The target is a GSKIP domain-containing protein from Ditrysia, possibly just one domain of it: MHSSKLNRSSNKYKGDMSAERVLDAQTWPAEAEAAIGDIRRHVRAASVSSRLRSHHRIYINLTTLEDHTYCIEMSAAGFRVVGRKYDDVSLTGHVNYETPYALLNNISQKYKESFGDELMTKLLHLAGAPEGR

The starting design is a 66-residue minibinder: QEEDEDELYLYKITMDLAGKRRTVNITAPKGVATIAIIKFLNKNPGAKITVKRLARLRRYRRARRR

This is the structural model for those sequences.
């Protein structure tokens, strides 16, 4: 496979932090989908809830590599576990994390390990490839 | 808990092995690349690996209040 599509020269539509963005009902879904994209290979499933939404909050239903389910609230306060089932918002007292990565580091050991496994696989591929690339 | 450990970074990994130079980009937390690279080099002592951290993946502001 000689595709150059593996080259992501910039994350300009996902990583542009040059200005603080006004978050509203139109931008929250895109931000949630970007967060899901960053962690998708390191969880079993993640998707924006189709049932739960508000002007200033969006909800992400997530299954960890340990097969644990969570509902995560995304808001101006950050990312917070609000349920242990999809579309469940019954939990209180959980902390807000500034990033979904910090939240996942807290709740999933296999999430943390998955990055190293992915990198090792890529390194072995580079070393074992019969021709460059 | 160290918050830099939670953040994702874009890395450019360059490998020189057997006279050939190959490159891959990855996204990973700080420290994860180092551990995996050390493990790899222990198994592949003829390889040379260069790591360049290109950017932090800064989708979210840490300080939203002042």

The site centres on a largely hydrophobic helical stretch of the target, including F115, L119, M120, L123, L124, L126 and A127, which the binder covers with its strands and helix. The binder's loops reach a neighbouring target patch around F79, P100 and Y101, bordered by the acidic D38 and E98.

All structures and changes in binding described here are predictions, not measurements. Each mutant is made from, and compared with, the working design, meaning the best binder so far.

## Mutant 1: F40L and R61M

With F40L and R61M, the complex is predicted to form far less readily. F40, on the binder's helix, lies against target M120, L123, L124 and A127, while loop residue R61 only grazes target E98. The mutant cannot be placed reliably on the target. Losing the aromatic ring is the likelier cause, but the mutations are not tested separately.

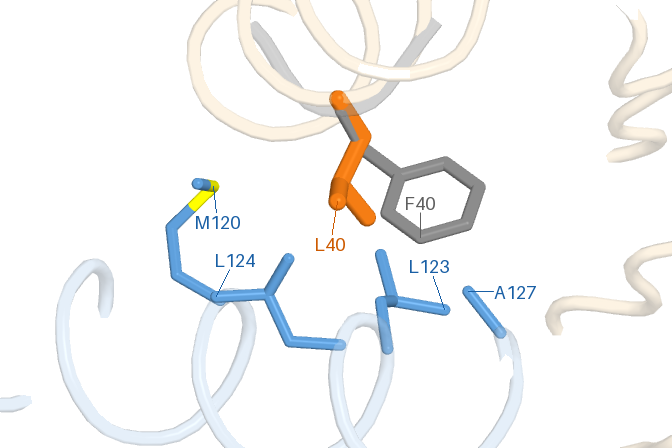
F40L beside target M120, L123, L124 and A127, with the old side chain gray, the new one orange and target residues blue. Dashes in these pictures mark polar contacts in a single prediction; the text goes by what most predictions agree on, which may be fewer bonds.

## Mutant 2: L17F and Y60R

If you make L17F and Y60R, predicted binding stays about level. On the first strand, F17 meets target A127 as leucine does. In the binder's tail, R60 gives up tyrosine's contacts with target F79, T99, P100 and Y101 and merely brushes E31 and A76. The binder moves, bringing its L57 against target D38 and Y101, which may compensate.

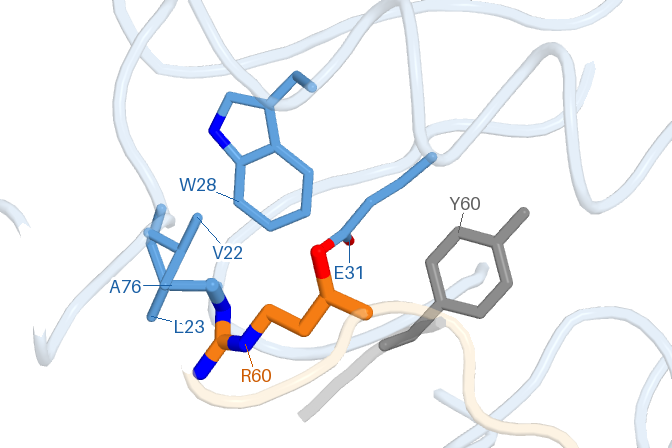
Y60R near target E31 and A76, with the old binder laid onto the new pose.

## Mutant 3: R59D and R62E

R59D with R62E: essentially no change in predicted binding. These charge reversals in the tail remove the salt bridges from R59 to target D38 and from R62 to target E98. The binder resettles, and its Y60 leaves target F79 and P100. However, binder R61 now pairs with target D38 and binder L57 leans on it, suggesting that neighbours can fill in.

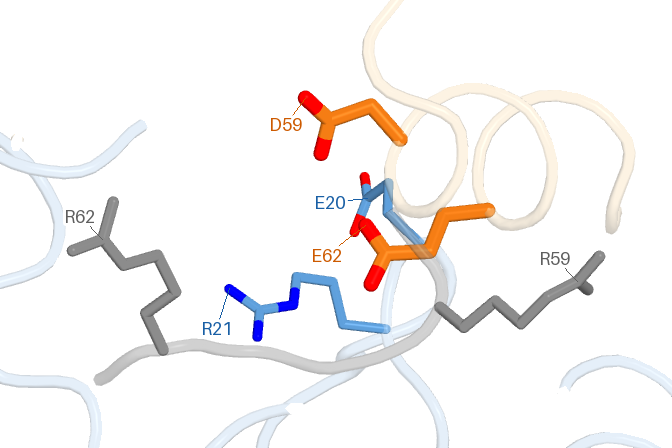
R59D and R62E near target E20 and R21, with the old binder laid onto the new pose.

## Mutant 4: L17Y

Upon L17Y, the complex is expected to form about as readily. Leucine and tyrosine both rest against target A127, as phenylalanine does. A larger ring finds no new partner, so this strand position seems tolerant but offers little gain.

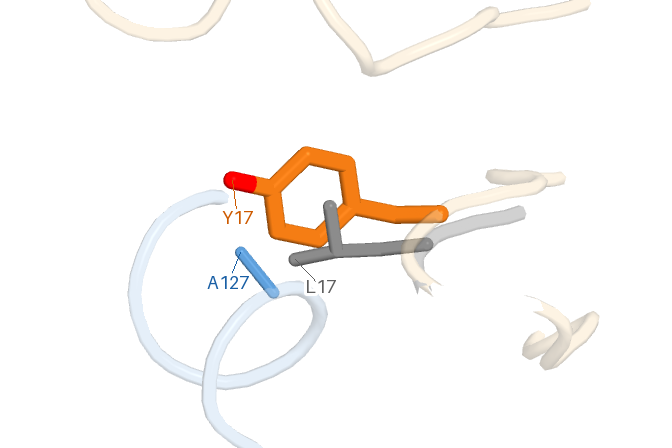
L17Y beside target A127.

## Mutant 5: L8Y

If you make L8Y, predicted binding drops sharply. L8, in the binder's opening loop, sits against target Y101 and F115, and tyrosine keeps the same partners. The contacts alone therefore do not explain the loss. A bulky ring with a polar tip may fit these aromatic neighbours less well than leucine.

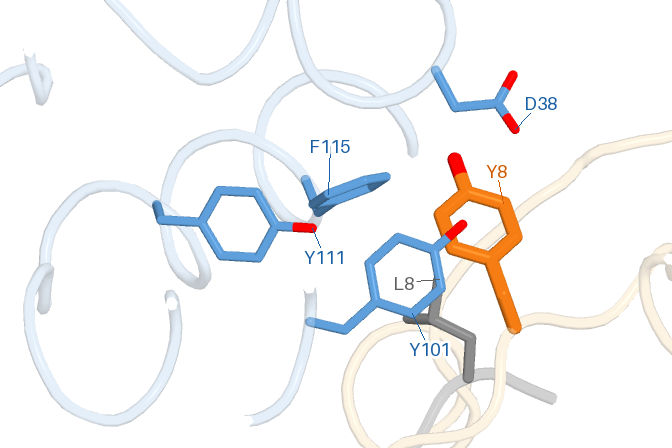
L8Y among target D38, Y101, Y111 and F115.

## Mutant 6: E7R

E7R: about the same binding, as modelled. Loop residue E7 has no lasting contact with the target, and arginine only skims target Y101 as the binder repositions. With so little contact, the charge here appears to matter little.

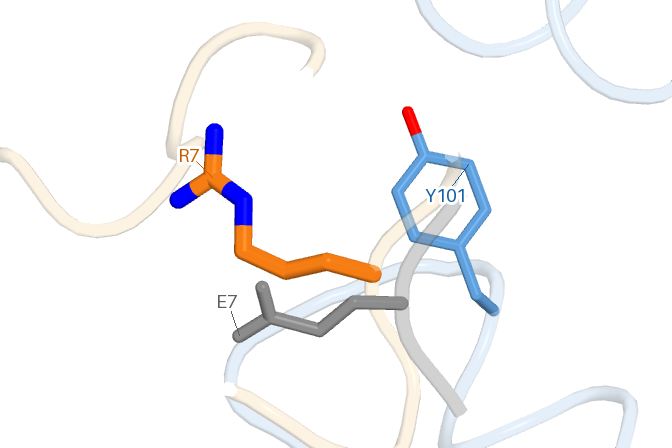
E7R beside target Y101.

## Mutant 7: R22W

Upon R22W, the complex is predicted to form far less readily. R22, on the second strand, lies along target L126 and hydrogen-bonds to its backbone. With tryptophan, no dependable bound arrangement emerges. A rigid indole probably cannot reproduce the reach and bonding geometry of arginine.

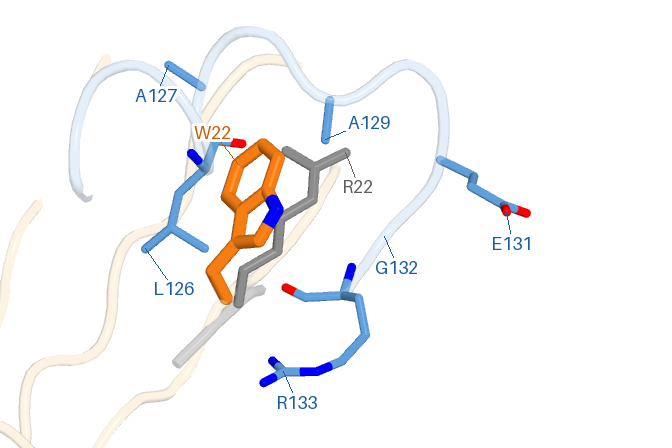
R22W near target L126, A127 and E131, with the mutant laid onto the earlier design's pose.

## Mutant 8: F40M and Y60F

If you make F40M and Y60F, computed binding goes down. M40 keeps target L123 and L124 but loses M120 and A127. F60, lacking the hydroxyl, keeps target F79 and gains M74, but leaves T99, P100 and Y101. The binder also moves, bringing its I26 to target E118. Either mutation could be responsible.

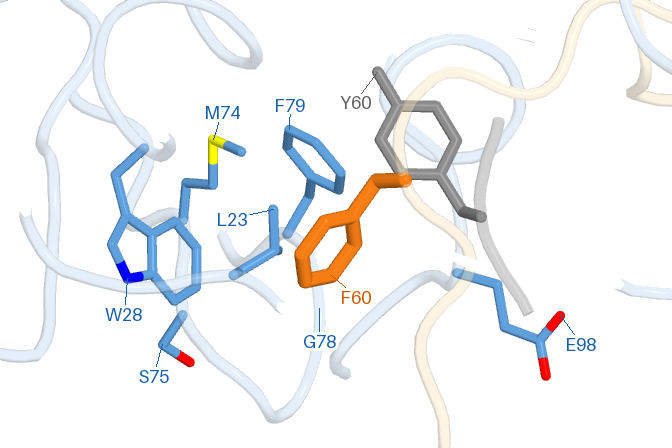
Y60F near target M74, F79 and E98.

## Mutant 9: F40W

F40W: a worse binder, by prediction. Tryptophan still meets target L123, L124 and A127 but loses M120, and the binder resettles with its L57 against target D38. This single mutation suggests that being aromatic is not enough at position 40, and that phenylalanine's size and shape matter.

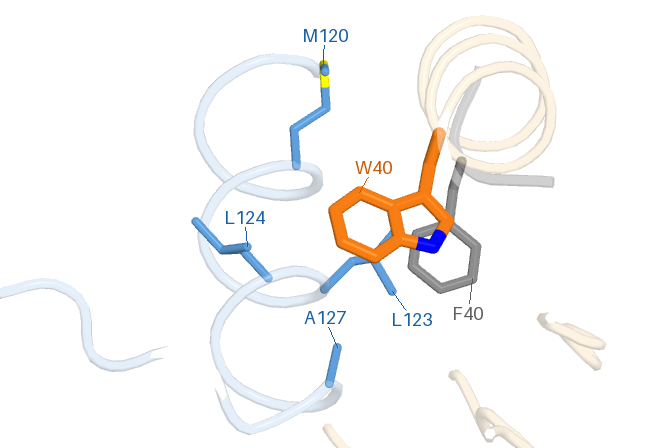
F40W beside target M120, L123, L124 and A127.

## Mutant 10: L8K and R22K

With L8K and R22K, the complex is expected to form much less readily, and its geometry is uncertain. K8 puts a charge where leucine meets target Y101 and F115. K22 stays positive but lacks arginine's guanidinium group, and may miss the hydrogen bond to target L126. Both are plausible causes.

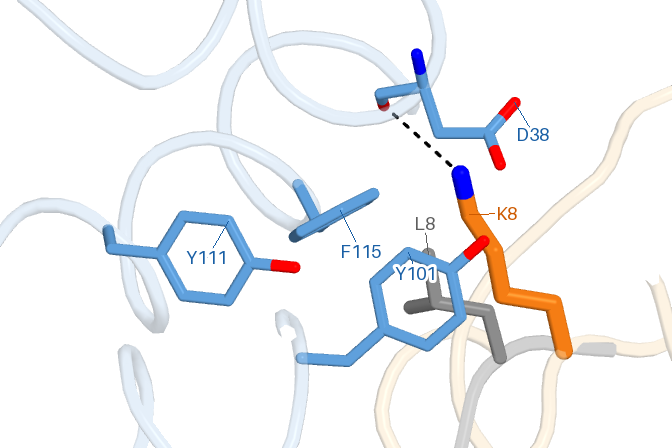
L8K among target D38, Y101, Y111 and F115.

## Mutant 11: R59S

If you make R59S, predicted binding stays put. The short serine loses arginine's contacts with target M17, A34 and D38, including the salt bridge, while binder L57 comes to rest on target D38. Salt bridges near solvent often add little because water competes for both charges, which may apply here.

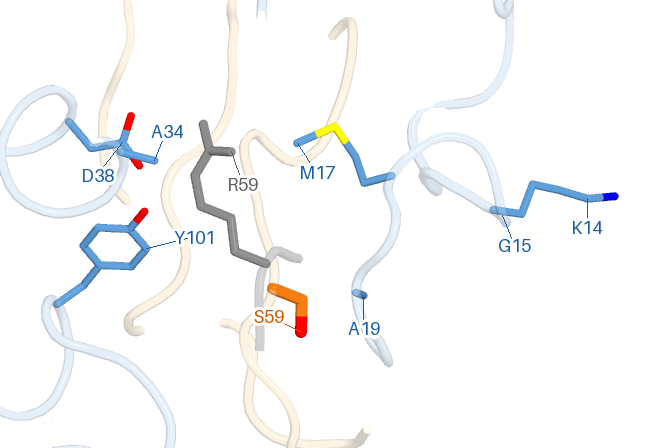
R59S near target M17, A34 and D38.

## Mutant 12: R59D

R59D alone: no appreciable change in predicted binding. Aspartate holds no target contact, and the binder rearranges much as in mutant 3. Its R61 and L57 engage target D38, while its Y60 leaves target F79 and P100. R59 looks dispensable, and the working design is still the starting sequence.

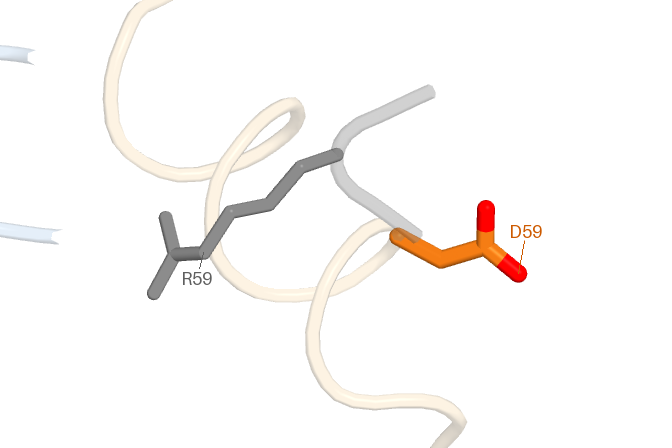
R59D with the old binder laid onto the new pose and no target residue close enough to draw.

## Mutant 13: E5F and F40T

With E5F and F40T, the modelled complex forms less readily. Loop position 5 remains marginal, grazing target Y101 as well as N105. The small, polar T40 reaches only target L123. As the binder moves, its M15 loses target L123 and its D6 gains a backbone hydrogen bond with target T99. Reduced hydrophobic coverage is a likely cause, though F40T is not isolated.

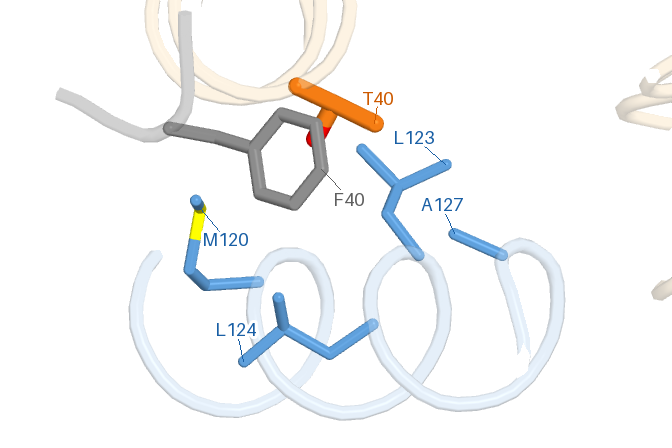
F40T beside target M120, L123, L124 and A127.

## Mutant 14: I38T and K52E

If you make I38T and K52E, predicted binding goes up. Neither position 38, on the helix, nor position 52, on the third strand, has a lasting target contact before or after, so the contacts offer no explanation. An effect on the binder's fold or overall charge is possible. Both mutations enter the working design.

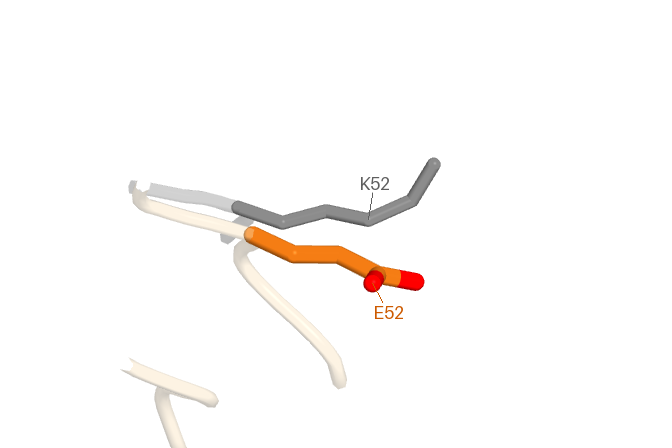
K52E, with no target residue close enough to draw.

## Mutant 15: Y60W

Y60W: a better binder, by prediction. In the current working design, Y60 rests on target F79 and P100. As the binder adjusts, tryptophan keeps these, adds target E31, A34, A35, M74, T99 and Y101, and hydrogen-bonds to Y101. The indole offers a broad face and an NH donor, and seems to fill this partly hydrophobic patch better. W60 is carried forward.

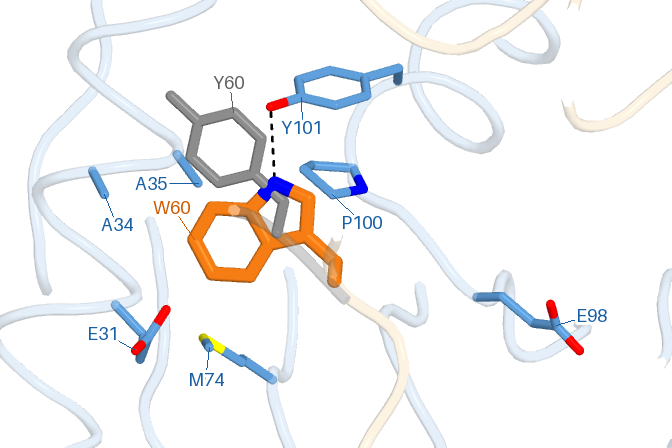
Y60W among target E31, A34, A35, M74, P100 and Y101.

## Mutant 16: R64E

Upon R64E, the complex is predicted to form less readily. Neither side chain at this tail position holds onto the target, so the effect looks indirect. The binder moves, its I13 loses target L119, and its E7 approaches the like-charged target E98. These changes may outweigh new contacts from binder D6 and E7 to target N105 and T99, respectively. R64 stays.

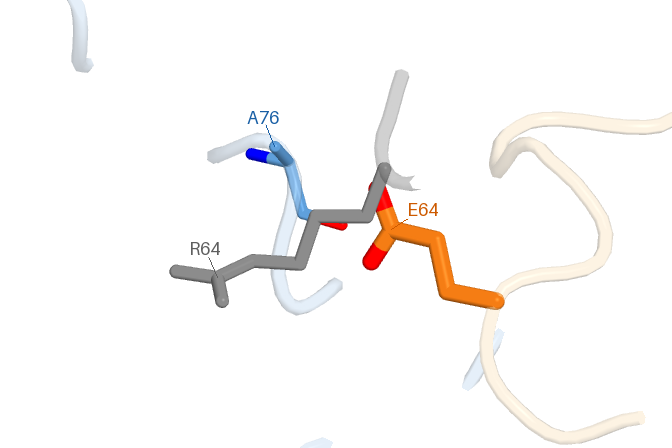
R64E near target A76, with the old binder laid onto the new pose.

## Mutant 17: D6S and V24F

If you make D6S and V24F, computed binding rises. In the opening loop, S6 keeps target Y101 and A102 and trades a hydrogen bond to N105 for simple contact. On the second strand, V24 reaches only target L126, whereas F24 also covers L119, K122 and L123.

The binder resettles, with its I26 meeting target E118, its I49 meeting target L123, and its E3 moving away from target E98. Binder I13 and M15 lose target L119 and L123, respectively. A larger ring on the hydrophobic helix is an appealing explanation, but neither mutation is tested alone. Both join the working design.

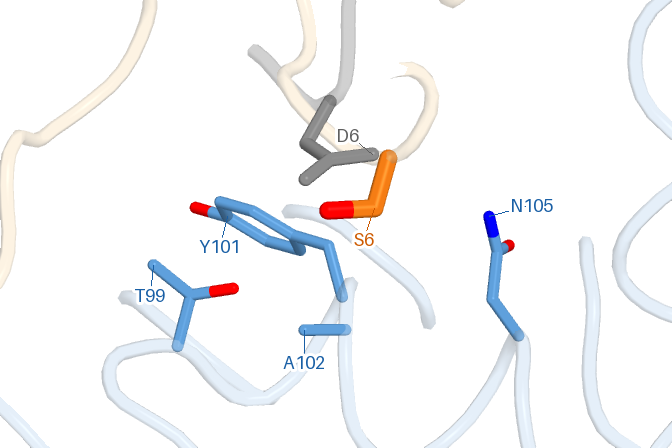
D6S near target T99, Y101, A102 and N105.

## Mutant 18: F40M and R58K

F40M with R58K: a far worse binder, as modelled. M40 keeps target L123, L124 and A127 but loses M120, while tail position 58 has no lasting contact either way. The binder moves and its I49 leaves target L123. A salt bridge from binder K20 to target E131 and contact from W60 to target A34 do not compensate. Earlier mutants make F40M the likelier cause, and neither mutation is kept.

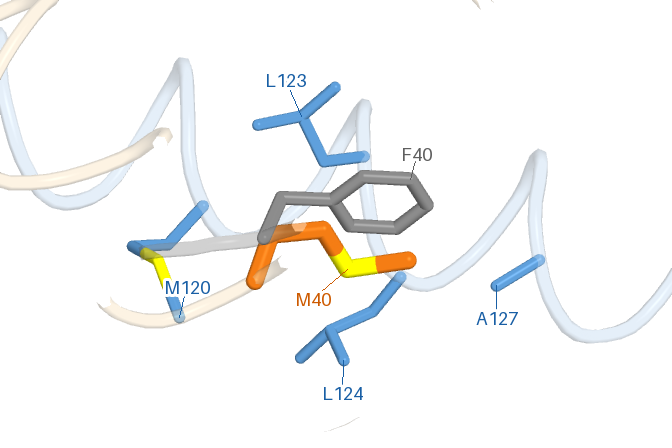
F40M beside target M120, L123, L124 and A127.

## Mutant 19: S6D and R53I

With S6D and R53I, the complex is expected to form less readily. D6 regains its hydrogen bond to target N105 but loses Y101. On the third strand, I53 meets target Y13, where arginine has no lasting partner. The binder repositions and its W60 loses target T99. This fits a preference for serine at position 6, though R53I could also be responsible. Neither is kept.

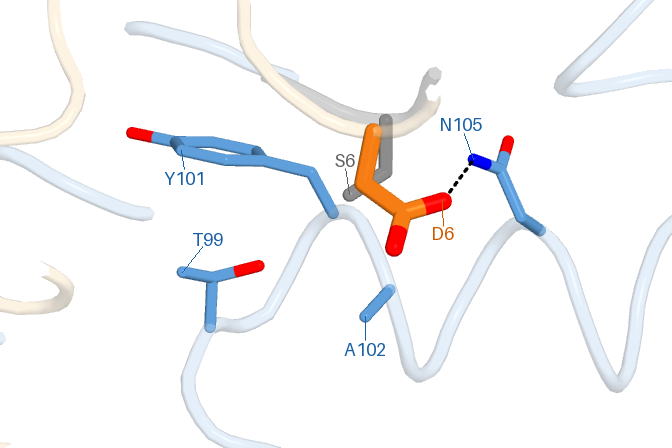
S6D near target T99, Y101, A102 and N105.

## What this target wants from a binder

The best design is mutant 17, which carries D6S, V24F, I38T, K52E and Y60W and is predicted to bind far better than the start, with a confidently modelled interface.

Its sequence is: QEEDESELYLYKITMDLAGKRRTFNITAPKGVATIAITKFLNKNPGAKITVERLARLRRWRRARRR

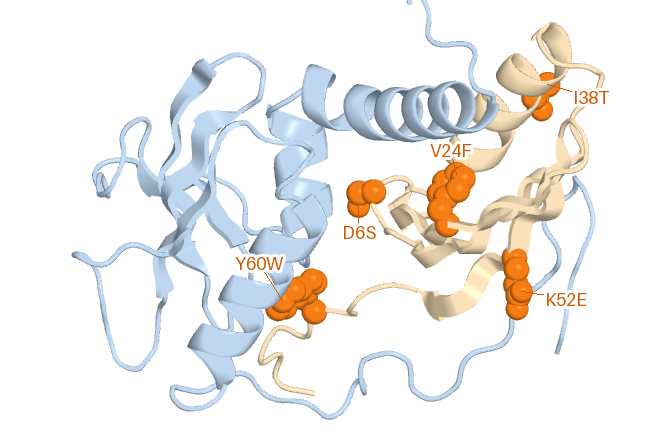
The whole final complex, with the target pale blue, the binder pale orange and side chains that differ from the start as orange spheres.

The predictions favor well-fitted hydrophobic side chains along the target helix from F115 to A127. Binder F40 appears central, since every mutant replacing it fares worse, although only tryptophan is tested alone. Binder F24 broadens this coverage, supported by M15, I26 and I49. At the ends of that stretch, the predictions favor leucine at binder position 8, against target Y101 and F115, and arginine at position 22, against target L126.

On the neighbouring patch around target M74, F79 and Y101, they favor tryptophan at binder position 60, the only gain traced to a single mutation. Binder S6 with F24, and T38 with E52, are supported as pairs.

The changes to avoid, by these predictions, are replacing binder F40, putting tyrosine at 8 or tryptophan at 22, putting lysine at both, and making position 64 acidic. Binder positions 7, 17 and 59 tolerate the substitutions tried without benefit. Overall, predicted binding seems to depend more on hydrophobic fit than on any one salt bridge.